# Nanobody mutations against a bacterial PIN-family toxin

The site on this target, the PIN-family toxin of a bacterial toxin-antitoxin system, posed a mixed chemical problem. Its mostly helical surface set aromatic side chains among charged residues, so a binder had to cover greasy rings without burying polar groups unpaired.

Target sequence: MVRRVVFDTNIFLSAFIFGGNPEKLFELARVKRIHLFTSPSILAEFADRLRDKFGWSEEDIVEAIRTVGYSSELVKPTQRLAVLEDDPDNRILECAVEVEAKFIVSGDRHLLRLGKYQGIEIISATELLSKIEG

Starting nanobody: QVQLVESGGALVQPGGSLRLSCAASGFTSSNNVMRWYRQAPGKEREWVATITGRGDLIAYEDSVKGRFTISRDDARNTVYLQMNSLKPEDTAVYYCAKLRLRRGARPLGFSWGQGTQVTVSS

Modelled complex:
Amino acid sequence: MVRRVVFDTNIFLSAFIFGGNPEKLFELARVKRIHLFTSPSILAEFADRLRDKFGWSEEDIVEAIRTVGYSSELVKPTQRLAVLEDDPDNRILECAVEVEAKFIVSGDRHLLRLGKYQGIEIISATELLSKIEG
Amino acid sequence: QVQLVESGGALVQPGGSLRLSCAASGFTSSNNVMRWYRQAPGKEREWVATITGRGDLIAYEDSVKGRFTISRDDARNTVYLQMNSLKPEDTAVYYCAKLRLRRGARPLGFSWGQGTQVTVSS
């Protein structure tokens, strides 16, 4: 059974900018070895970070968003969560709850410290690759 | 036309050092994300290091952290990989890469150089 997965925004950034294990995970999503979900809120943050922190052109940002869209399923969460007080990472949790994800992949210490939410495991890119390849 | 030309690969003894160069033309390397990859015989190409175009943010693969340093010289439009404390497992062809976003079957892609051979052997 293909595992249902949500990436936090920094996993997308790492895959596109830096490389390494996030890049490997994104390729697994492209070839359907994991079932990746995302949301408009996550994509908007990804685009904003590419523009504001990394100086990407609008053309390149559009292509990056299209690339994510090819490799994932877009969902619009119907519930607004406030699990983490005043934390934009609640948008990651909302997406994961909506699709009943098995995993959230994150490098963010706030999310990783939570560890699990409603049966959804919060793990690093290295940990997920270990589970798939192991 | 985008071109990447790697140089500096050599045969060295364990513990030695090399500096690889990646001369870029057809684009401004300081405005782009530049990466080094390597490929050992019989293995998949693996990521080694990244330097961003903005703010010079840098990341390394764990096995090279503390031994390898990525840098750039904007005046020469060149990216470098300084490799210290070389080990036999660093033996590979090293490739410079520029991220290239293109429509099609492989939208996450790269412009690659030809590669430069690094061999670490006693």

All structures were computed rather than measured, as was every judgment of whether binding rose, fell or held. Residues are numbered sequentially along each chain, not by an antibody scheme. Each mutant was built on and compared with the template, the best design up to that point.

## Leu57 to Tyr

Tyrosine in place of Leu57 seemed to diminish predicted affinity greatly. This CDR2 leucine had rested against target Phe18 and Phe54, and the mutant could not be placed reliably. The larger ring may have been hard to accommodate in this template.

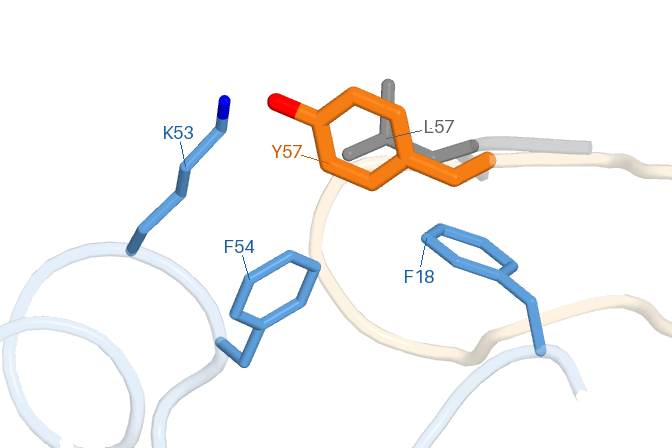
Tyrosine in place of Leu57 near target Phe18, Lys53 and Phe54, with the old side chain gray, the new one orange and target residues blue. In every panel, a dashed line is a polar contact in that particular model; the text follows the consensus of the predictions, so the two can differ.

## Leu57 to Met, Ala59 to Leu

The mutant with methionine in place of Leu57 and leucine in place of Ala59 lost much of its predicted affinity. Both original CDR2 residues had touched target Phe18, and no dependable pose emerged. Crowding was plausible, but neither mutation could be blamed alone.

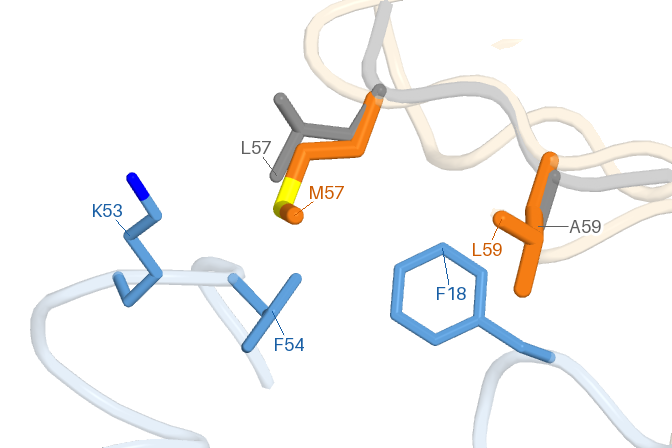
Methionine and leucine in place of Leu57 and Ala59, near target Phe18, Lys53 and Phe54.

## Arg35 to Tyr, Pro107 to Leu

With tyrosine in place of Arg35 and leucine in place of Pro107, modelled binding was essentially unaltered. In CDR1, Arg35 had formed a salt bridge with target Glu23 and hydrogen bonds to the backbone of target Ala15, Phe16 and Ile17. The binder now shifted, setting Tyr35 against target Trp56, with hydrogen bonds to target Asp60 and the Ser57 backbone.

In CDR3, position 107 left target Thr67 and only grazed Glu23. The new contacts may have offset those lost, but the pair was not kept.

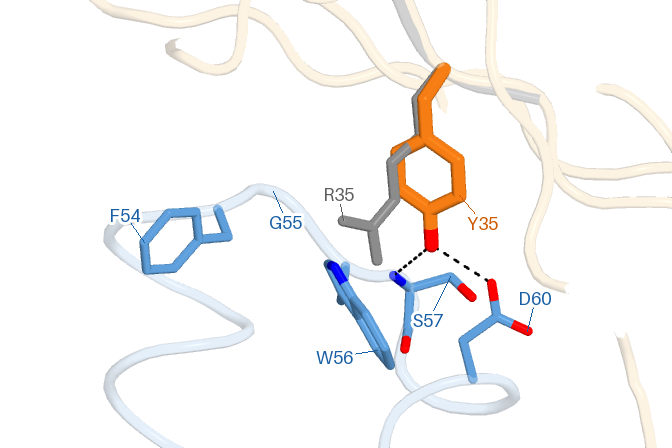
Tyrosine in place of Arg35 near target Trp56, Ser57 and Asp60, with the old binder laid onto the new pose.

## Thr52 to Leu

Predicted binding with leucine in place of Thr52 was far worse than the template's. The CDR2 threonine had nestled against target Phe18 and Phe54, where leucine was perhaps too bulky. The mutant gave no trustworthy pose to confirm this.

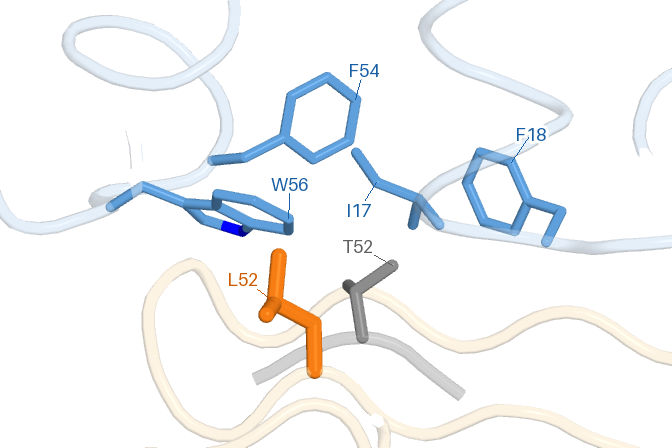
Leucine in place of Thr52, near target Ile17, Phe18, Phe54 and Trp56.

## Leu108 to Ile

This mutant carried isoleucine in place of Leu108; computed affinity roughly matched the template's. Both isomers lay against target Phe16 and Phe26, suggesting that either could supply this CDR3 hydrophobic contact. The template stayed unchanged.

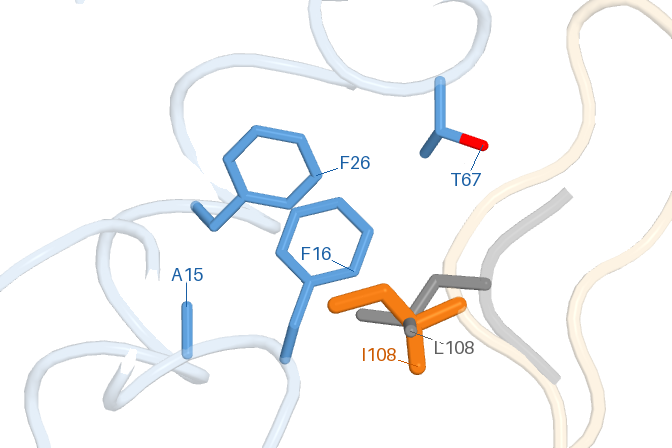
Isoleucine in place of Leu108, near target Phe16 and Phe26.

## Arg35 to Asp, Leu101 to Asn

Aspartate in place of Arg35, with asparagine in place of Leu101, appeared to cut predicted affinity sharply. No reliable pose remained. The first mutation would bring an acid toward target Glu23, while the second removed a CDR3 leucine that had covered target Phe16 and Trp56. Either could have contributed.

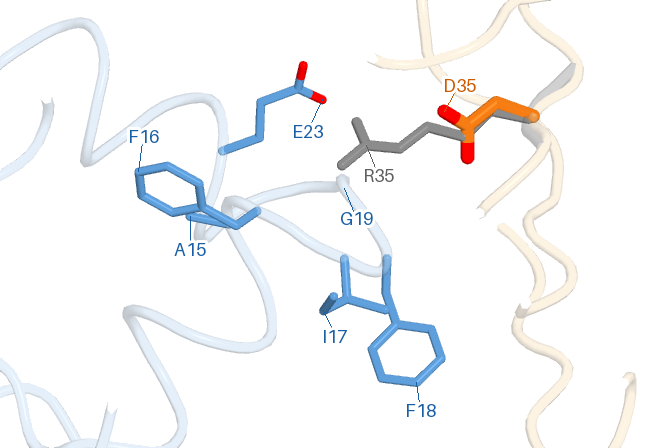
Aspartate in place of Arg35, laid onto the earlier pose near target Ala15 through Gly19 and Glu23.

## Ile58 to Thr

The mutant with threonine in place of Ile58 gained predicted affinity and became the template. The CDR2 isoleucine had merely brushed target Phe18, and threonine made no consistent contact. Binder Arg54 also lost its hydrogen bond to the backbone of target Asp52. The contacts did not explain the gain.

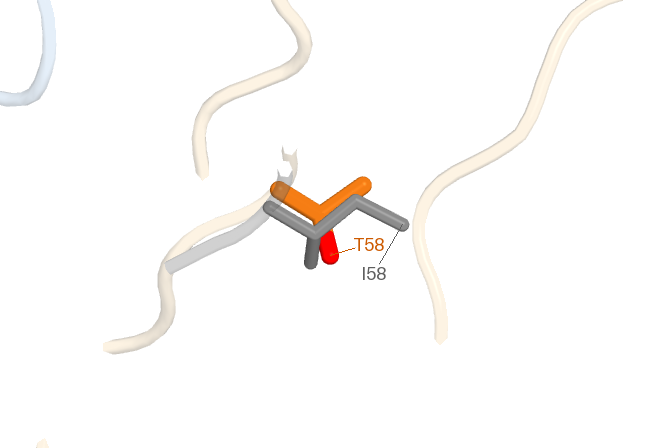
Threonine in place of Ile58, with no target residue close enough to draw.

## Pro107 to Ser

With serine in place of Pro107, modelled binding was enhanced, and the mutation was carried forward. In this template the proline had leaned on target Arg30, as did the serine, while binder Arg106 newly reached target Tyr70. Removing proline's backbone constraint may have let CDR3 settle more favorably.

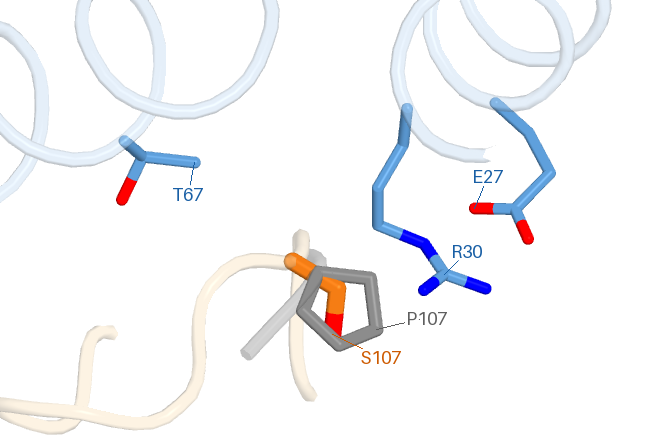
Serine in place of Pro107, near target Glu27, Arg30 and Thr67.

## Arg35 to Tyr

Expected binding with tyrosine in place of Arg35, now the sole mutation, was far worse than the template's. No convincing pose was found. Tyrosine lacks the charge and multiple donors with which arginine had held target Glu23 and the nearby backbone, and this time no shifted pose appeared to compensate.

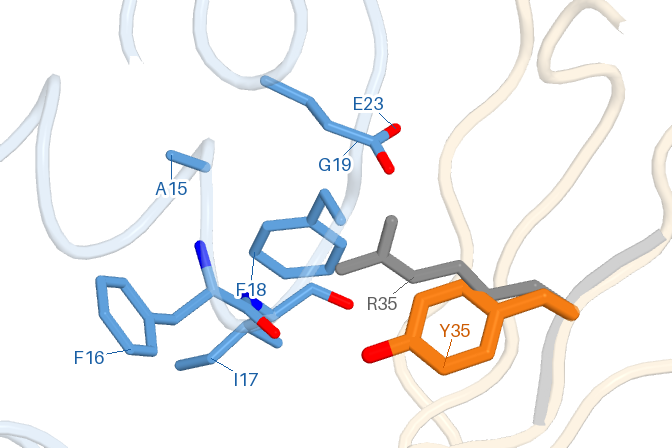
Tyrosine in place of Arg35, laid onto the earlier pose near target Ala15 through Gly19 and Glu23.

## Arg35 to Asp

This mutant carried aspartate in place of Arg35; predicted affinity fell far below the template's. The binder adopted a different pose, pairing Asp35 with target Arg30. That salt bridge apparently could not replace arginine's bonds to target Glu23 and the backbone.

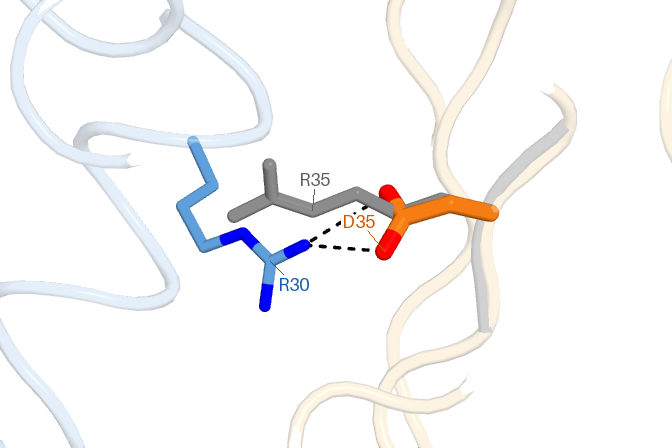
Aspartate in place of Arg35 near target Arg30, with the old binder laid onto the new pose.

## Leu57 to Tyr, Leu108 to Ile

Tyrosine in place of Leu57, with isoleucine in place of Leu108, seemed to enhance predicted affinity, and both entered the template. Tyr57 retained the contacts with target Phe18 and Phe54 and added Lys53. Ile108 retained target Phe16 and Phe26 and added Ala15.

Broader packing may have helped, but neither mutation was isolated on this template. On the starting design, the tyrosine had been strongly disfavored and the isoleucine neutral, so the surrounding sequence evidently mattered.

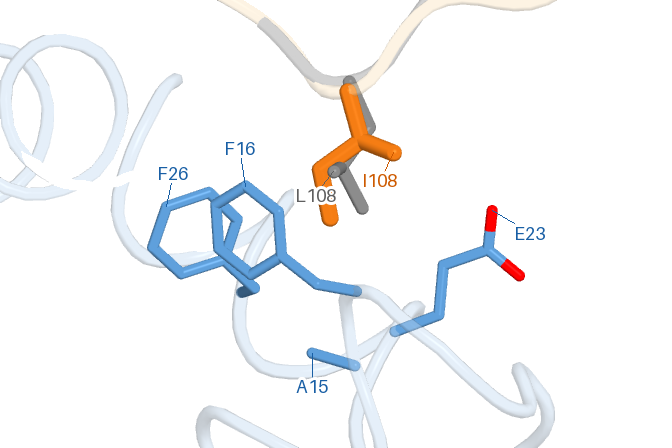
Isoleucine in place of Leu108, near target Ala15, Phe16, Glu23 and Phe26.

## Thr50 to Ile

The mutant with isoleucine in place of Thr50 lost predicted affinity heavily and had no well-defined pose. The CDR2 threonine had both touched target Phe18 and hydrogen-bonded to its backbone. Isoleucine is larger and has no hydroxyl, which probably made it a poor fit.

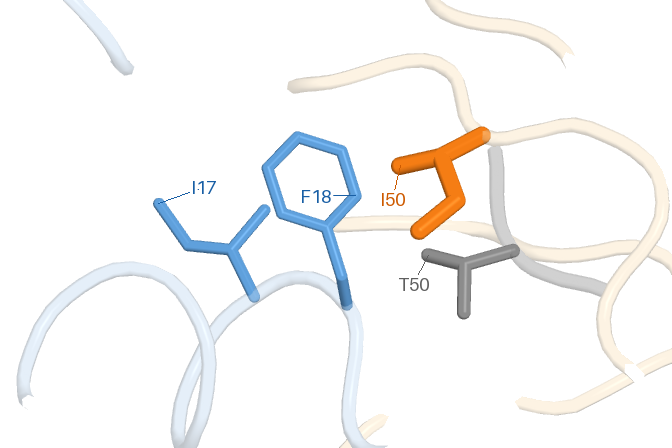
Isoleucine in place of Thr50, near target Ile17 and Phe18.

## Arg106 to Asp

With aspartate in place of Arg106, computed binding was about the same, and the template kept arginine. This CDR3 position stayed against target Tyr70 but traded a hydrogen bond to it for a salt bridge with target Arg30, possibly an even exchange.

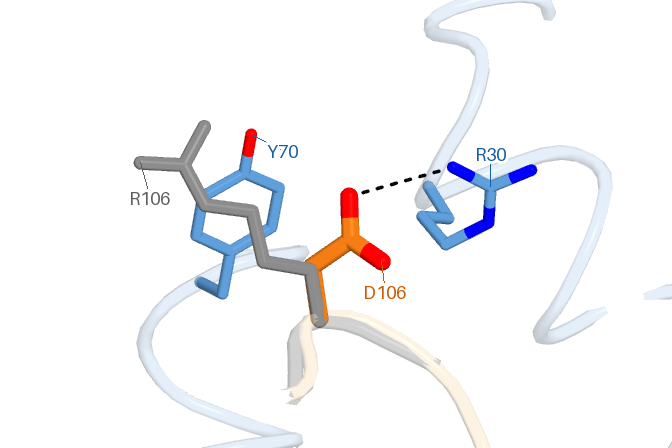
Aspartate in place of Arg106, near target Arg30 and Tyr70.

## Leu99 to Trp

Predicted binding with tryptophan in place of Leu99 was much worse than the template's. The CDR3 leucine had contacted target Trp56, and tryptophan reached Phe16 as well. However, binder Leu101 lost target Phe16, and binder Arg106 lost its hydrogen bond to target Tyr70. The large ring may have displaced useful neighbors.

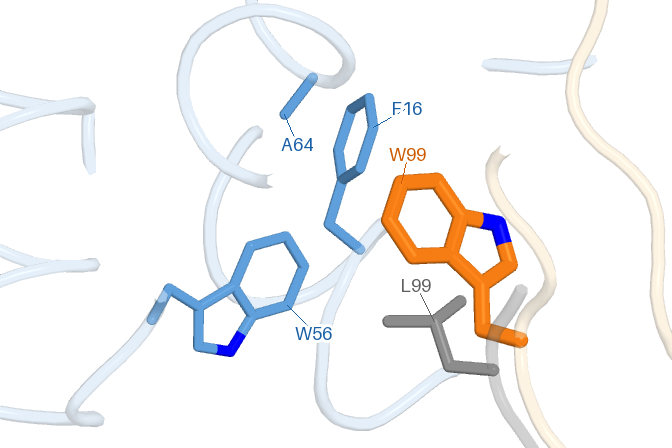
Tryptophan in place of Leu99, near target Phe16, Trp56 and Ala64.

## Thr58 to Val, Arg106 to Gln

This mutant carried valine in place of Thr58 and glutamine in place of Arg106; modelled affinity was on par with the template's, and neither was kept. Position 58 only skimmed target Phe18 before and after. Gln106 lay against target Tyr70 without arginine's hydrogen bond, hinting that this bond was dispensable.

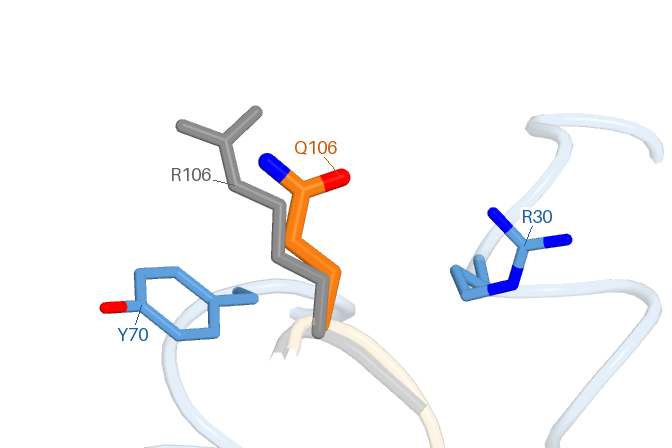
Glutamine in place of Arg106, near target Arg30 and Tyr70.

## Arg35 to Ile

Isoleucine in place of Arg35 seemed to lower predicted affinity severely, leaving no credible pose. Arginine had touched target Phe18 while bonding to Glu23 and the nearby backbone. A short hydrocarbon side chain presumably could not stand in for that polar network.

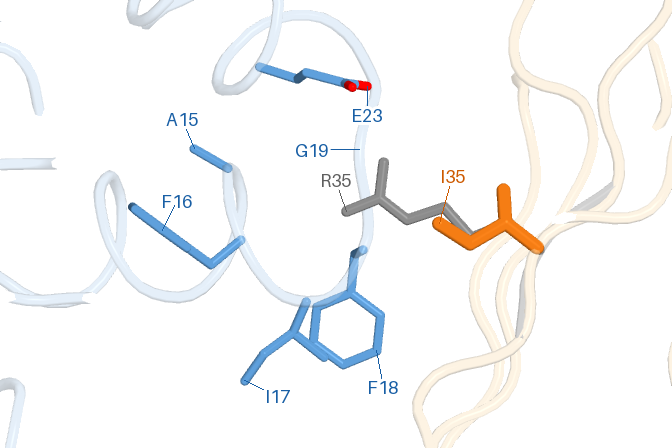
Isoleucine in place of Arg35, laid onto the earlier pose near target Ala15 through Gly19 and Glu23.

## The resulting design

The best design carried Tyr57, Thr58, Ser107 and Ile108. It was predicted to bind far better than the start, through a confidently modelled interface.

Final sequence: QVQLVESGGALVQPGGSLRLSCAASGFTSSNNVMRWYRQAPGKEREWVATITGRGDYTAYEDSVKGRFTISRDDARNTVYLQMNSLKPEDTAVYYCAKLRLRRGARSIGFSWGQGTQVTVSS

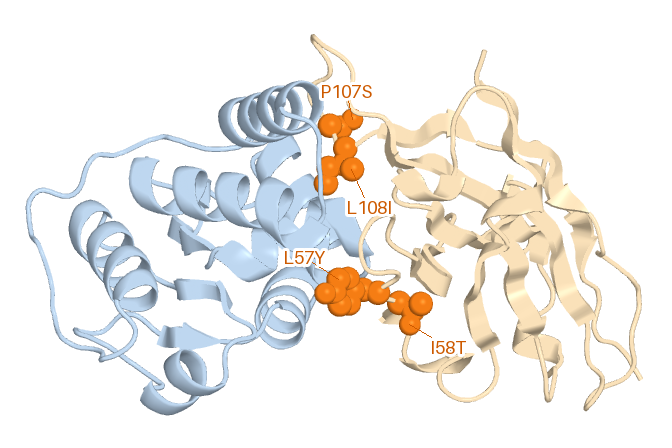
The final complex, with the target pale blue, the binder pale orange and side chains that differ from the start as orange spheres.

## What the target asked of a binder

The predictions favored arginine at binder position 35 as a polar anchor, joining target Glu23 to the backbone of Ala15 through Ile17. Binder Tyr37 also bonded to Glu23, while binder Trp47 and Thr50 packed against target Phe18 and bonded to its backbone.

Around that anchor, they favored well-sized packing partners: compact Thr52 and Ala59 near target Phe18, and aliphatic side chains at 99, 101 and 108 over target Trp56, Phe16 and Phe26. Tyr57 was favored only alongside Thr58, Ser107 and Ile108. Threonine ranked above isoleucine at 58 and serine above proline at 107, while position 106 tolerated either charge.

The predictions argued against extra bulk at 52 or 99, trading the hydroxyl at 50 for hydrocarbon, and replacing Arg35, which was tolerated only in a double mutant with a shifted pose.